# A helical minibinder against an N-acetyltransferase domain

The target is an N-acetyltransferase domain-containing protein from the Terrabacteria group of bacteria. The binding site centres on the end of a helix and the loop that follows it.

Target: MKIVYATESDYEYIRDRDHHILESLISTKIKQKEIFILRNADDSRIGWLRYGYFWDNTPFMNMIRINEKHRGNGVGKQVVLFWENDMKQKGFDLVMTSTLSNEDAQHFYRKLGYRDAGCLLLRNEPLEILFTKALL

Starting binder, 78 residues: NIDIAEVRAKIAEIEALLATGKFTSHEQRNLENYLRGMQRLLAKLKEEGPSPELSQRGQDILELHEPKFEQAKEIAAQ

Predicted starting complex, target first:
């Protein structure tokens, strides 16, 4: 599996599959190197990771998706650790993410060393847990 | 290919700004992130030698951090 920055050739892939991002922001995030594409050995796309910056200066992972066929064998862990190392190499010592309190993803992040750092109480939604992780 | 001397010069420049003590907590964090990025780049250059990959990483670090660094220089000059 390869993890590479998205390019404009990945625009339609993201547009058609990432239902959370505003379409008008996709090209901007590609230009800012804020989207990674996960590729199989045959160069087919198997998922993506999209991030941004909390407070405009603290990396925050907004989206990670891996095709169901390719889940397992630690792929999610591999992708998150790759992103953390990329952020670390760029000088950051703190990263963030979030998940809903009714989702099992919270256990995945805690096993990767993320700590609860607060929550969002949004109208008509489960509590969203905010996570931080210090990068050594 | 990025030059070790250029990276060292940037590190010294950032360290000098931090030493002024003129920054808020968030401004200091931005400078420390920049410093840490350059220090990690220097370590890799010493370990592996120059490469297109390390040149791109250096450019990425500059693009991310230089705008706030230039603002920090203006703050310190006041």

On the target, Lys88, Gln89 and Lys90 close the helix, and Gly91, Phe92 and Asp93 form the loop, with Lys33, Trp55 and Asn57 also within reach. The binder presents its helices 2 and 3 to this surface.

Every structure and every conclusion about binding here comes from computation, not measurement. Each step mutates the parent sequence, meaning the best design so far, and is judged against it.

## The end of the target helix

Step 1. Is the binder with Arg36 to His, Arg40 to Met and Arg57 to Tyr worse at binding than the parent sequence?

Prediction: Yes, it is worse. His36 still touches the target's Gly91 but lacks arginine's backbone hydrogen bond there and its salt bridge to Asp93. Met40 removes a positive charge beside the target's Lys88, along with a backbone hydrogen bond, and Tyr57 loses the bond to Gln89. These polar losses probably outweigh the relief of repulsion.

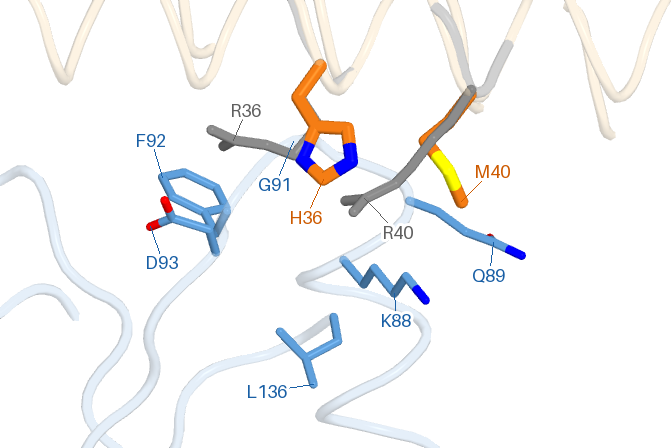
Arg40 to Met and Arg36 to His near the target's Lys88, Gly91 and Asp93, with old side chains gray, new ones orange and target residues blue. Each close-up shows one of several predicted models, with close polar atoms joined by dashes; the text counts only contacts that most of the models share.

Step 2. Do Arg29 to Trp, Arg40 to Tyr, Arg57 to Ser and Asp60 to Tyr hurt binding?

Prediction: Yes, badly, and the binder finds no reliable placement. In the parent, Arg40 and Arg57 hydrogen-bond to the target helix, and Asp60 forms a salt bridge with the target's Lys33. All these side chains change together, so none can be singled out.

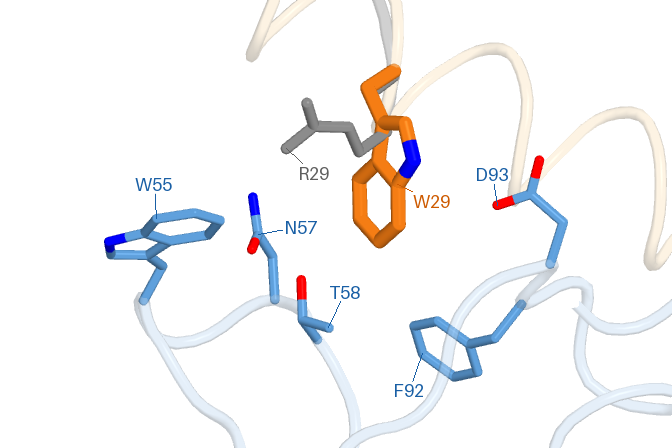
Arg29 to Trp, overlaid on the parent's pose, near the target's Trp55, Asn57 and Asp93.

Step 3. Do Asp60 to Asn and Ile61 to Arg leave binding intact?

Prediction: No, they impair it. Neutral Asn60 touches the target's Lys33 but cannot form the salt bridge. Arg61 gains a hydrogen bond to the backbone of the target's Gln89, while the binder's Arg57 lets go of that residue, so the new bond may merely replace an old one.

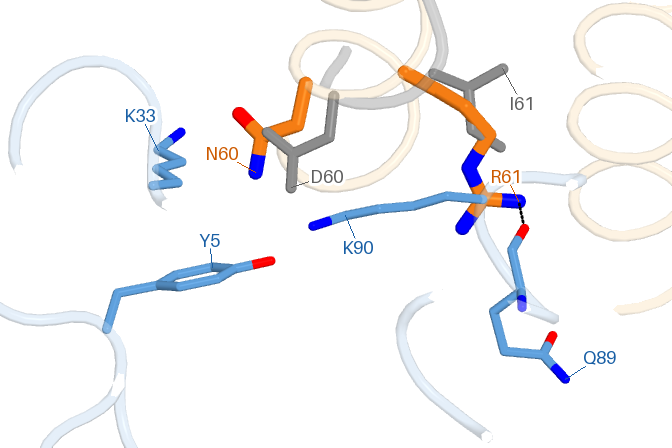
Asp60 to Asn and Ile61 to Arg beside the target's Lys33, Gln89 and Lys90.

## Around the target's Phe92

Step 4. Are Asp3 to Thr, Lys44 to Gly and Leu64 to Ile favourable for binding?

Prediction: Yes, favourable, and this becomes the parent sequence. Positions 3 and 44 have no lasting target contact before or after. Ile64, like leucine, rests against the target's Lys90 and Phe92, and the binder's Asp60 and Ile61 now also press on Lys90. Helix 3 may sit more snugly, though no single mutation can take the credit.

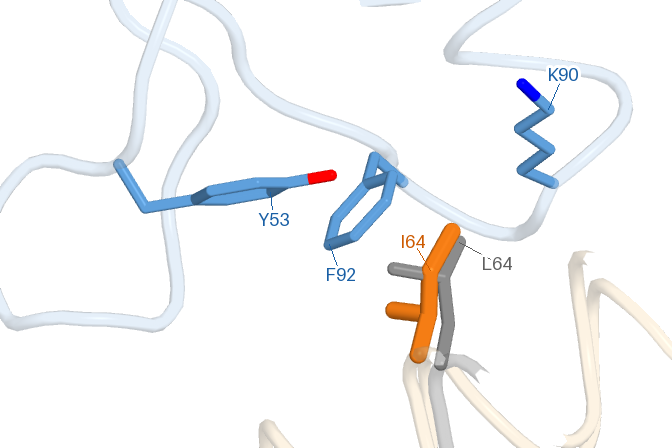
Leu64 to Ile beside the target's Tyr53, Lys90 and Phe92.

Step 5. Do His26 to Asn and Asn33 to Gln help or hurt?

Prediction: They help, and both are carried forward. Position 26 trades contact with the target's Trp55 for a hydrogen bond to its Asn57. Gln33 keeps asparagine's contact with Gly91 and Phe92 and, being one carbon longer, reaches the backbones of the target's Asn57 and Asp93. Exposed backbone needs polar partners once covered, which an amide can supply. The binder's Arg29 also gains a hydrogen bond to the target's Thr58.

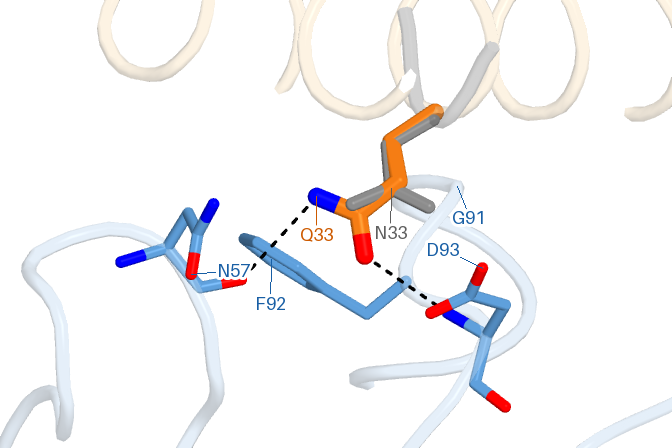
Asn33 to Gln among the target's Asn57, Gly91, Phe92 and Asp93.

Step 6. Would a binder with Gln33 to Ala, Arg36 to Tyr and Arg57 to Leu bind less well than the parent sequence?

Prediction: Yes, far less well. Ala33 only grazes the target loop, and its methyl group cannot make glutamine's hydrogen bonds. Tyr36 and Leu57 still touch the target's Gly91 and Gln89, respectively, but the bond to Gln89 disappears. The binder's Arg29 also loses a salt bridge to the target's Asp93, suggesting wider loosening.

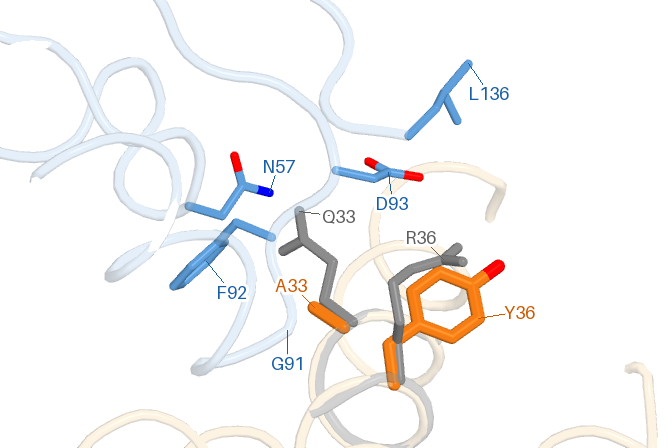
Gln33 to Ala and Arg36 to Tyr near the target's Asn57, Gly91 and Asp93.

Step 7. Is the variant with Arg36 to Asn, Ile61 to Asp and Lys68 to Arg a worse binder than the parent sequence?

Prediction: Yes, far worse, with no dependable binding arrangement. In the parent, Arg36 lies against the target's Gly91, Ile61 lies against Lys90, and Lys68 bonds to the backbone of the target's Asp56. Aspartate might seem a good partner for Lys90, but it does not rescue this combination.

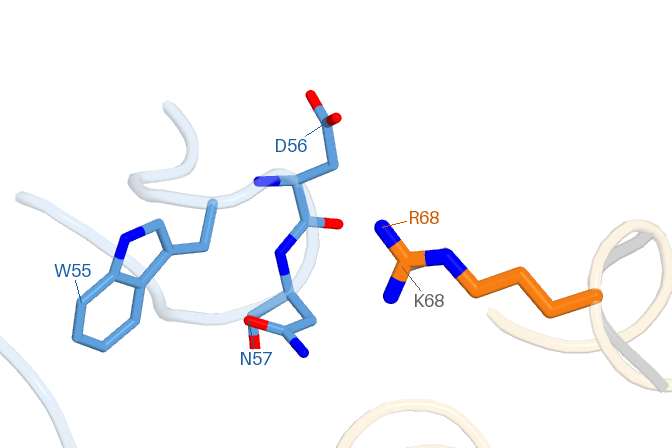
Lys68 to Arg, overlaid on the parent's pose, beside the target's Trp55, Asp56 and Asn57.

Step 8. Do Gln33 to His and Lys68 to Arg hurt binding?

Prediction: Yes, severely. His33 touches the target's Phe92 but makes none of glutamine's backbone hydrogen bonds. Arg68 keeps lysine's charge yet loses the bond to the target's Asp56. Geometry seems to matter here beyond polarity or charge.

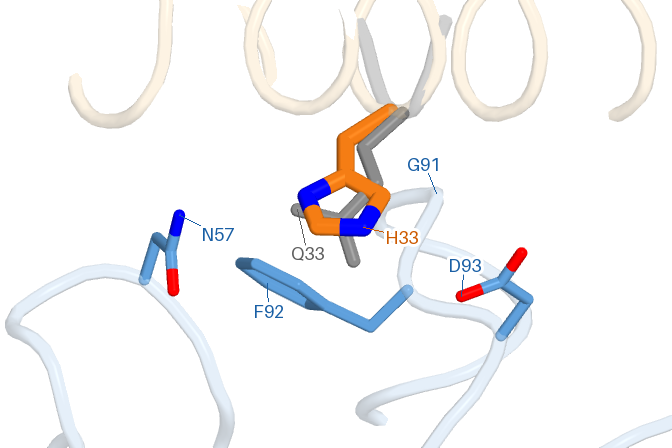
Gln33 to His among the target's Asn57, Gly91, Phe92 and Asp93.

## The target's lysines and the loop beside them

Step 9. Do Glu6 to Ser, Gln28 to Lys, Arg40 to Ile and Gln56 to Asp leave binding intact?

Prediction: Yes, and they improve it, giving a new parent sequence. The new residues at 6, 28 and 56 make no persistent target contact. Ile40 gives up arginine's backbone hydrogen bond but lies against the target's Lys88 and Gln89 without a repelling charge. The binder's Arg36 now bonds to the backbone of the target's Leu135, although it also comes close to Lys88. Ile40 plausibly contributes, but it is not tested alone, and Met40 in step 1 shows that removing this charge guarantees nothing.

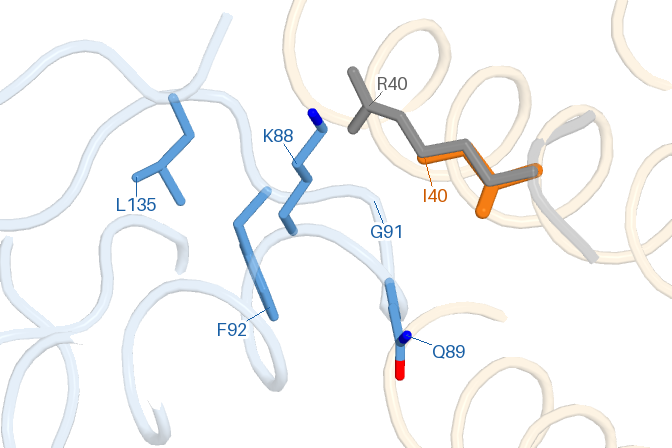
Arg40 to Ile beside the target's Lys88, Gln89 and Leu135.

Step 10. Are Arg29 to Leu, Gln33 to Glu, Arg57 to Asn and Asp60 to Leu favourable changes?

Prediction: No, strongly unfavourable, and where the binder sits becomes uncertain. In the parent, Arg29 hydrogen-bonds to the target's Asn57 and Thr58 and pairs with Asp93, while Asp60 pairs with the target's Lys33 and Lys90. Leucine can do neither job. Glu33 would also bring a negative charge near the target's Asp93.

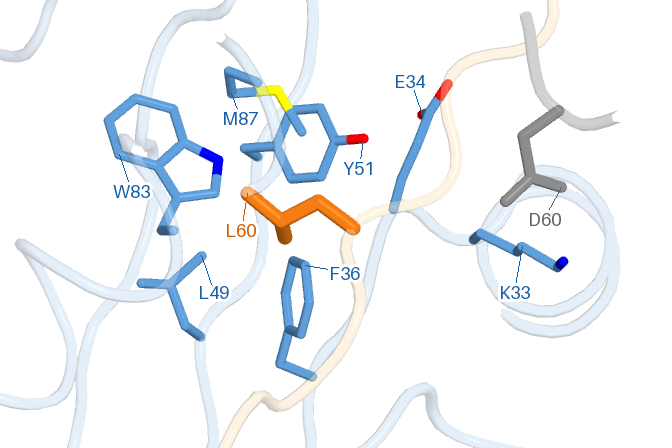
Asp60 to Leu, overlaid on the parent's pose, with the target's Lys33, Glu34, Trp83 and Met87.

Step 11. Do Arg29 to Gln, Arg36 to Leu, Ile64 to Leu and Lys68 to Met help or hurt?

Prediction: They hurt greatly, leaving no trustworthy model of the complex. Leu64 is tolerated in the starting design, so suspicion falls more on losing the positive side chains that reach the target's Asp93 and the backbones of its Leu135 and Asp56.

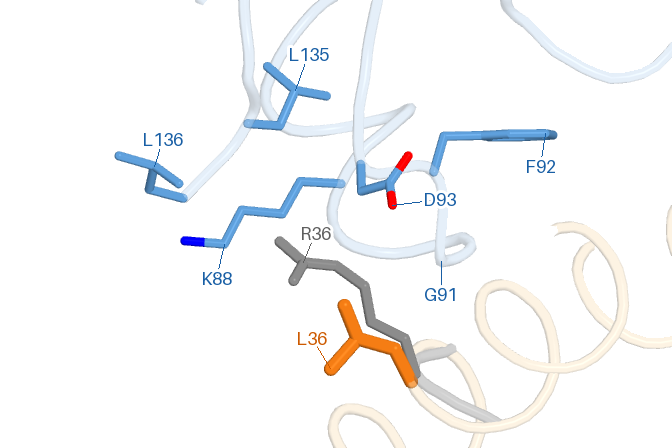
Arg36 to Leu, overlaid on the parent's pose, near the target's Lys88, Gly91 and Leu135.

Step 12. Would a binder with Arg29 to Ile, Gln33 to Asn and Arg36 to Ala bind less well than the parent sequence?

Prediction: Yes, much less well. Ile29 loses hold of the target, and Ala36 touches Gly91 without reaching Leu135. The binder's Asn33 has glutamine's amide but only brushes the site, which suggests that length matters.

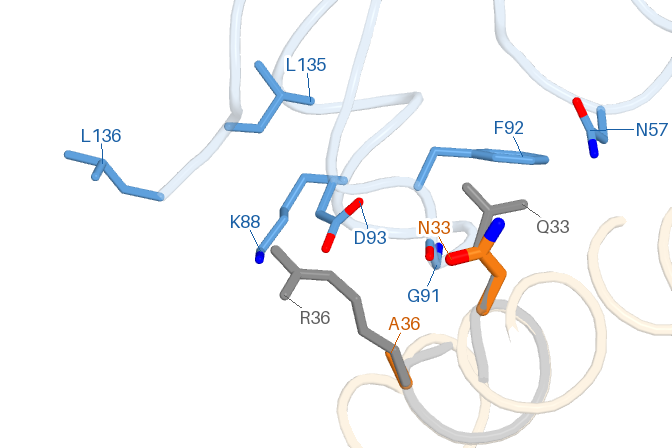
Gln33 to Asn and Arg36 to Ala near the target's Asn57, Asp93 and Leu135.

Step 13. Is the variant with Arg36 to Glu, Asp60 to Leu, Ile61 to Val and Glu63 to Arg worse at binding than the parent sequence?

Prediction: Yes, far worse, and its position on the target is unresolved. Leu60 removes the charge that pairs with the target's Lys33 and Lys90, and Arg63 adds positive charge nearby. Helix 3 probably suits these lysines less well, though the reversed charge at 36 may also contribute.

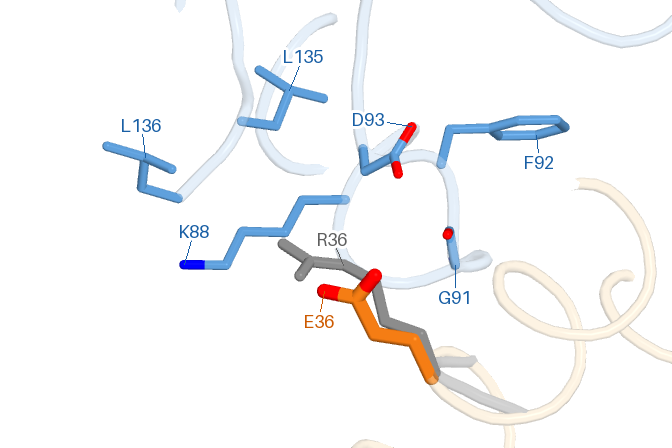
Arg36 to Glu, overlaid on the parent's pose, near the target's Lys88, Asp93 and Leu135.

## Along the target's Gly91

Step 14. Do Arg36 to Glu and Ile40 to Val hurt binding?

Prediction: Yes, greatly. Glu36 could in principle attract the target's Lys88, but it only touches Gly91, and the bond to Leu135 is gone. The smaller Val40 scarcely reaches Lys88 and Gln89. The binder's Gln33 also loses its bond to the target's Asp93 backbone.

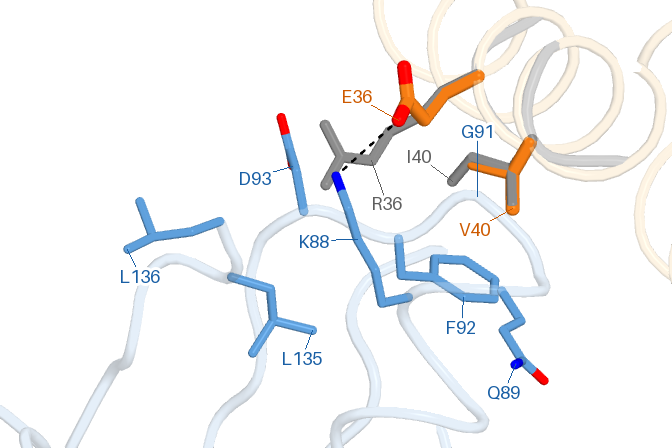
Arg36 to Glu and Ile40 to Val near the target's Lys88, Gln89 and Gly91.

Step 15. Do Arg36 to Leu and Gly37 to Ser leave binding intact?

Prediction: No, they impair it severely. Leu36 keeps only the contact with the target's Gly91. Ser37 meets Lys90, which glycine hardly touches, but the binder's Arg29 loses its hydrogen bonds and Gln33 loses its bond to Asp93. Either the missing arginine or the added bulk could be shifting helix 2.

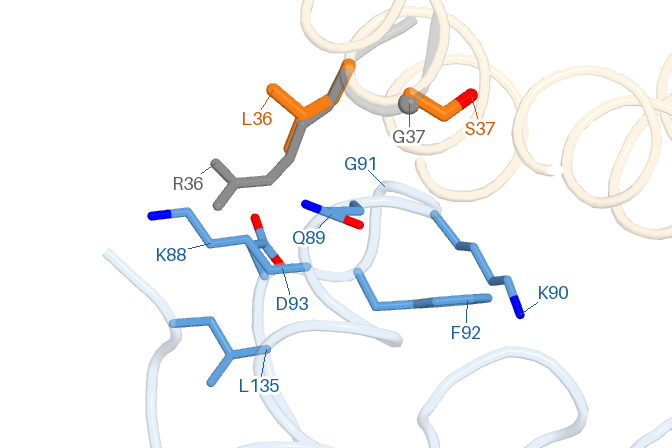
Arg36 to Leu and Gly37 to Ser beside the target's Lys90, Gly91 and Leu135.

Step 16. Are Asn26 to Gln, Arg57 to Tyr, Asp60 to Trp and Ile61 to Tyr favourable for binding?

Prediction: No, highly unfavourable, and no convincing docked arrangement emerges. Aromatic rings replace side chains that hydrogen-bond to the target's Gln89, pair with its lysines and rest on Lys90. They may be too bulky, and they lack the complementary charge.

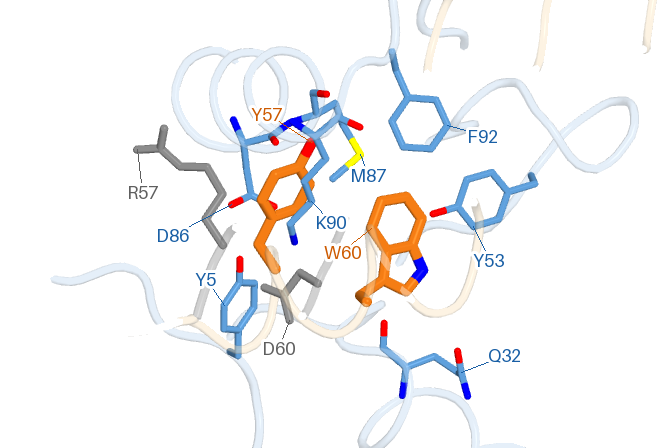
Asp60 to Trp and Arg57 to Tyr, overlaid on the parent's pose, near the target's Tyr5, Met87 and Lys90.

Step 17. Do Asn26 to Thr, Arg36 to His and Arg57 to Gln help or hurt?

Prediction: They hurt a great deal. Thr26 loses the hydrogen bond to the target's Asn57. His36 and Gln57 find the backbones of the target's Gly91 and Gln89, but the Leu135 bond disappears, as does the bond from the binder's Gln33 to Asp93. The substitute bonds apparently do not compensate.

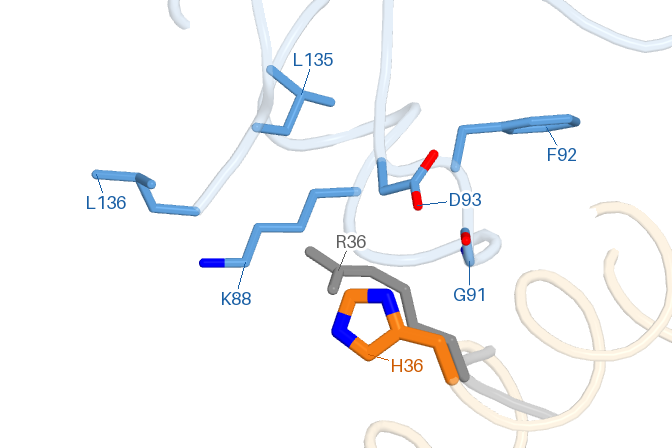
Arg36 to His near the target's Gly91, Asp93 and Leu135.

Step 18. Would a binder with Arg29 to Glu, Arg36 to Gln and Lys68 to Arg bind less well than the parent sequence?

Prediction: Yes, far less well. Glu29 cannot pair with the target's Asp93 and hardly meets its Asn57. Gln36 touches Gly91 but misses Leu135, and Arg68 again fails to bond to the target's Asp56 backbone.

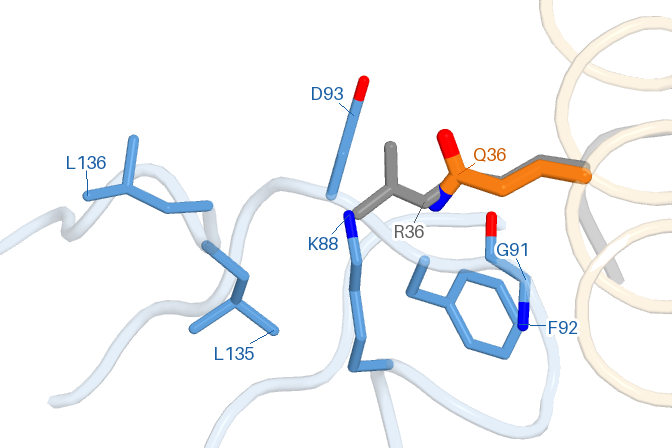
Arg36 to Gln near the target's Lys88, Gly91 and Leu135.

## The whole interface

The best design comes from step 9 and carries the mutations of steps 4, 5 and 9. It is predicted to bind far better than the starting design, with a confidently modelled interface.

Final binder: NITIASVRAKIAEIEALLATGKFTSNEKRNLEQYLRGMQILLAGLKEEGPSPELSDRGQDILEIHEPKFEQAKEIAAQ

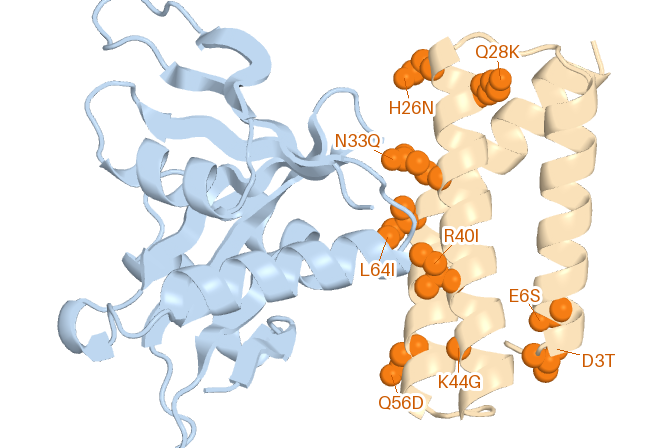
The final complex, with the target pale blue, the binder pale orange and side chains that differ from the start as orange spheres.

What does this target want from a binder? Every step combines mutations, so preferences at single positions remain inferences.

On helix 2, the predictions favor polar side chains with the right reach. Gln33 bonds to the backbones of the target's Asn57 and Asp93, while Asn26, Arg29 and Asn30 converge on that same asparagine and Arg29 pairs with Asp93. Arg36 is favored despite the nearby Lys88, since every variant replacing it fares worse. Ile40 supplies nonpolar contact with the end of the target helix.

On helix 3, they favor Arg57 for the target's Gln89 and a negative Asp60 for its Lys33 and Lys90. Ile61 and Ile64 provide nonpolar contact around Lys90 and Phe92, while His65 and Lys68 bond to the target backbone.

The predictions argue against shortening Gln33 or Ile40, neutralizing Asp60, stripping the arginines at 29, 36 and 57, or crowding helix 3 with aromatic rings. Even a mild-looking exchange such as Lys68 to Arg is best avoided, since it keeps the charge but loses the modelled hydrogen bond.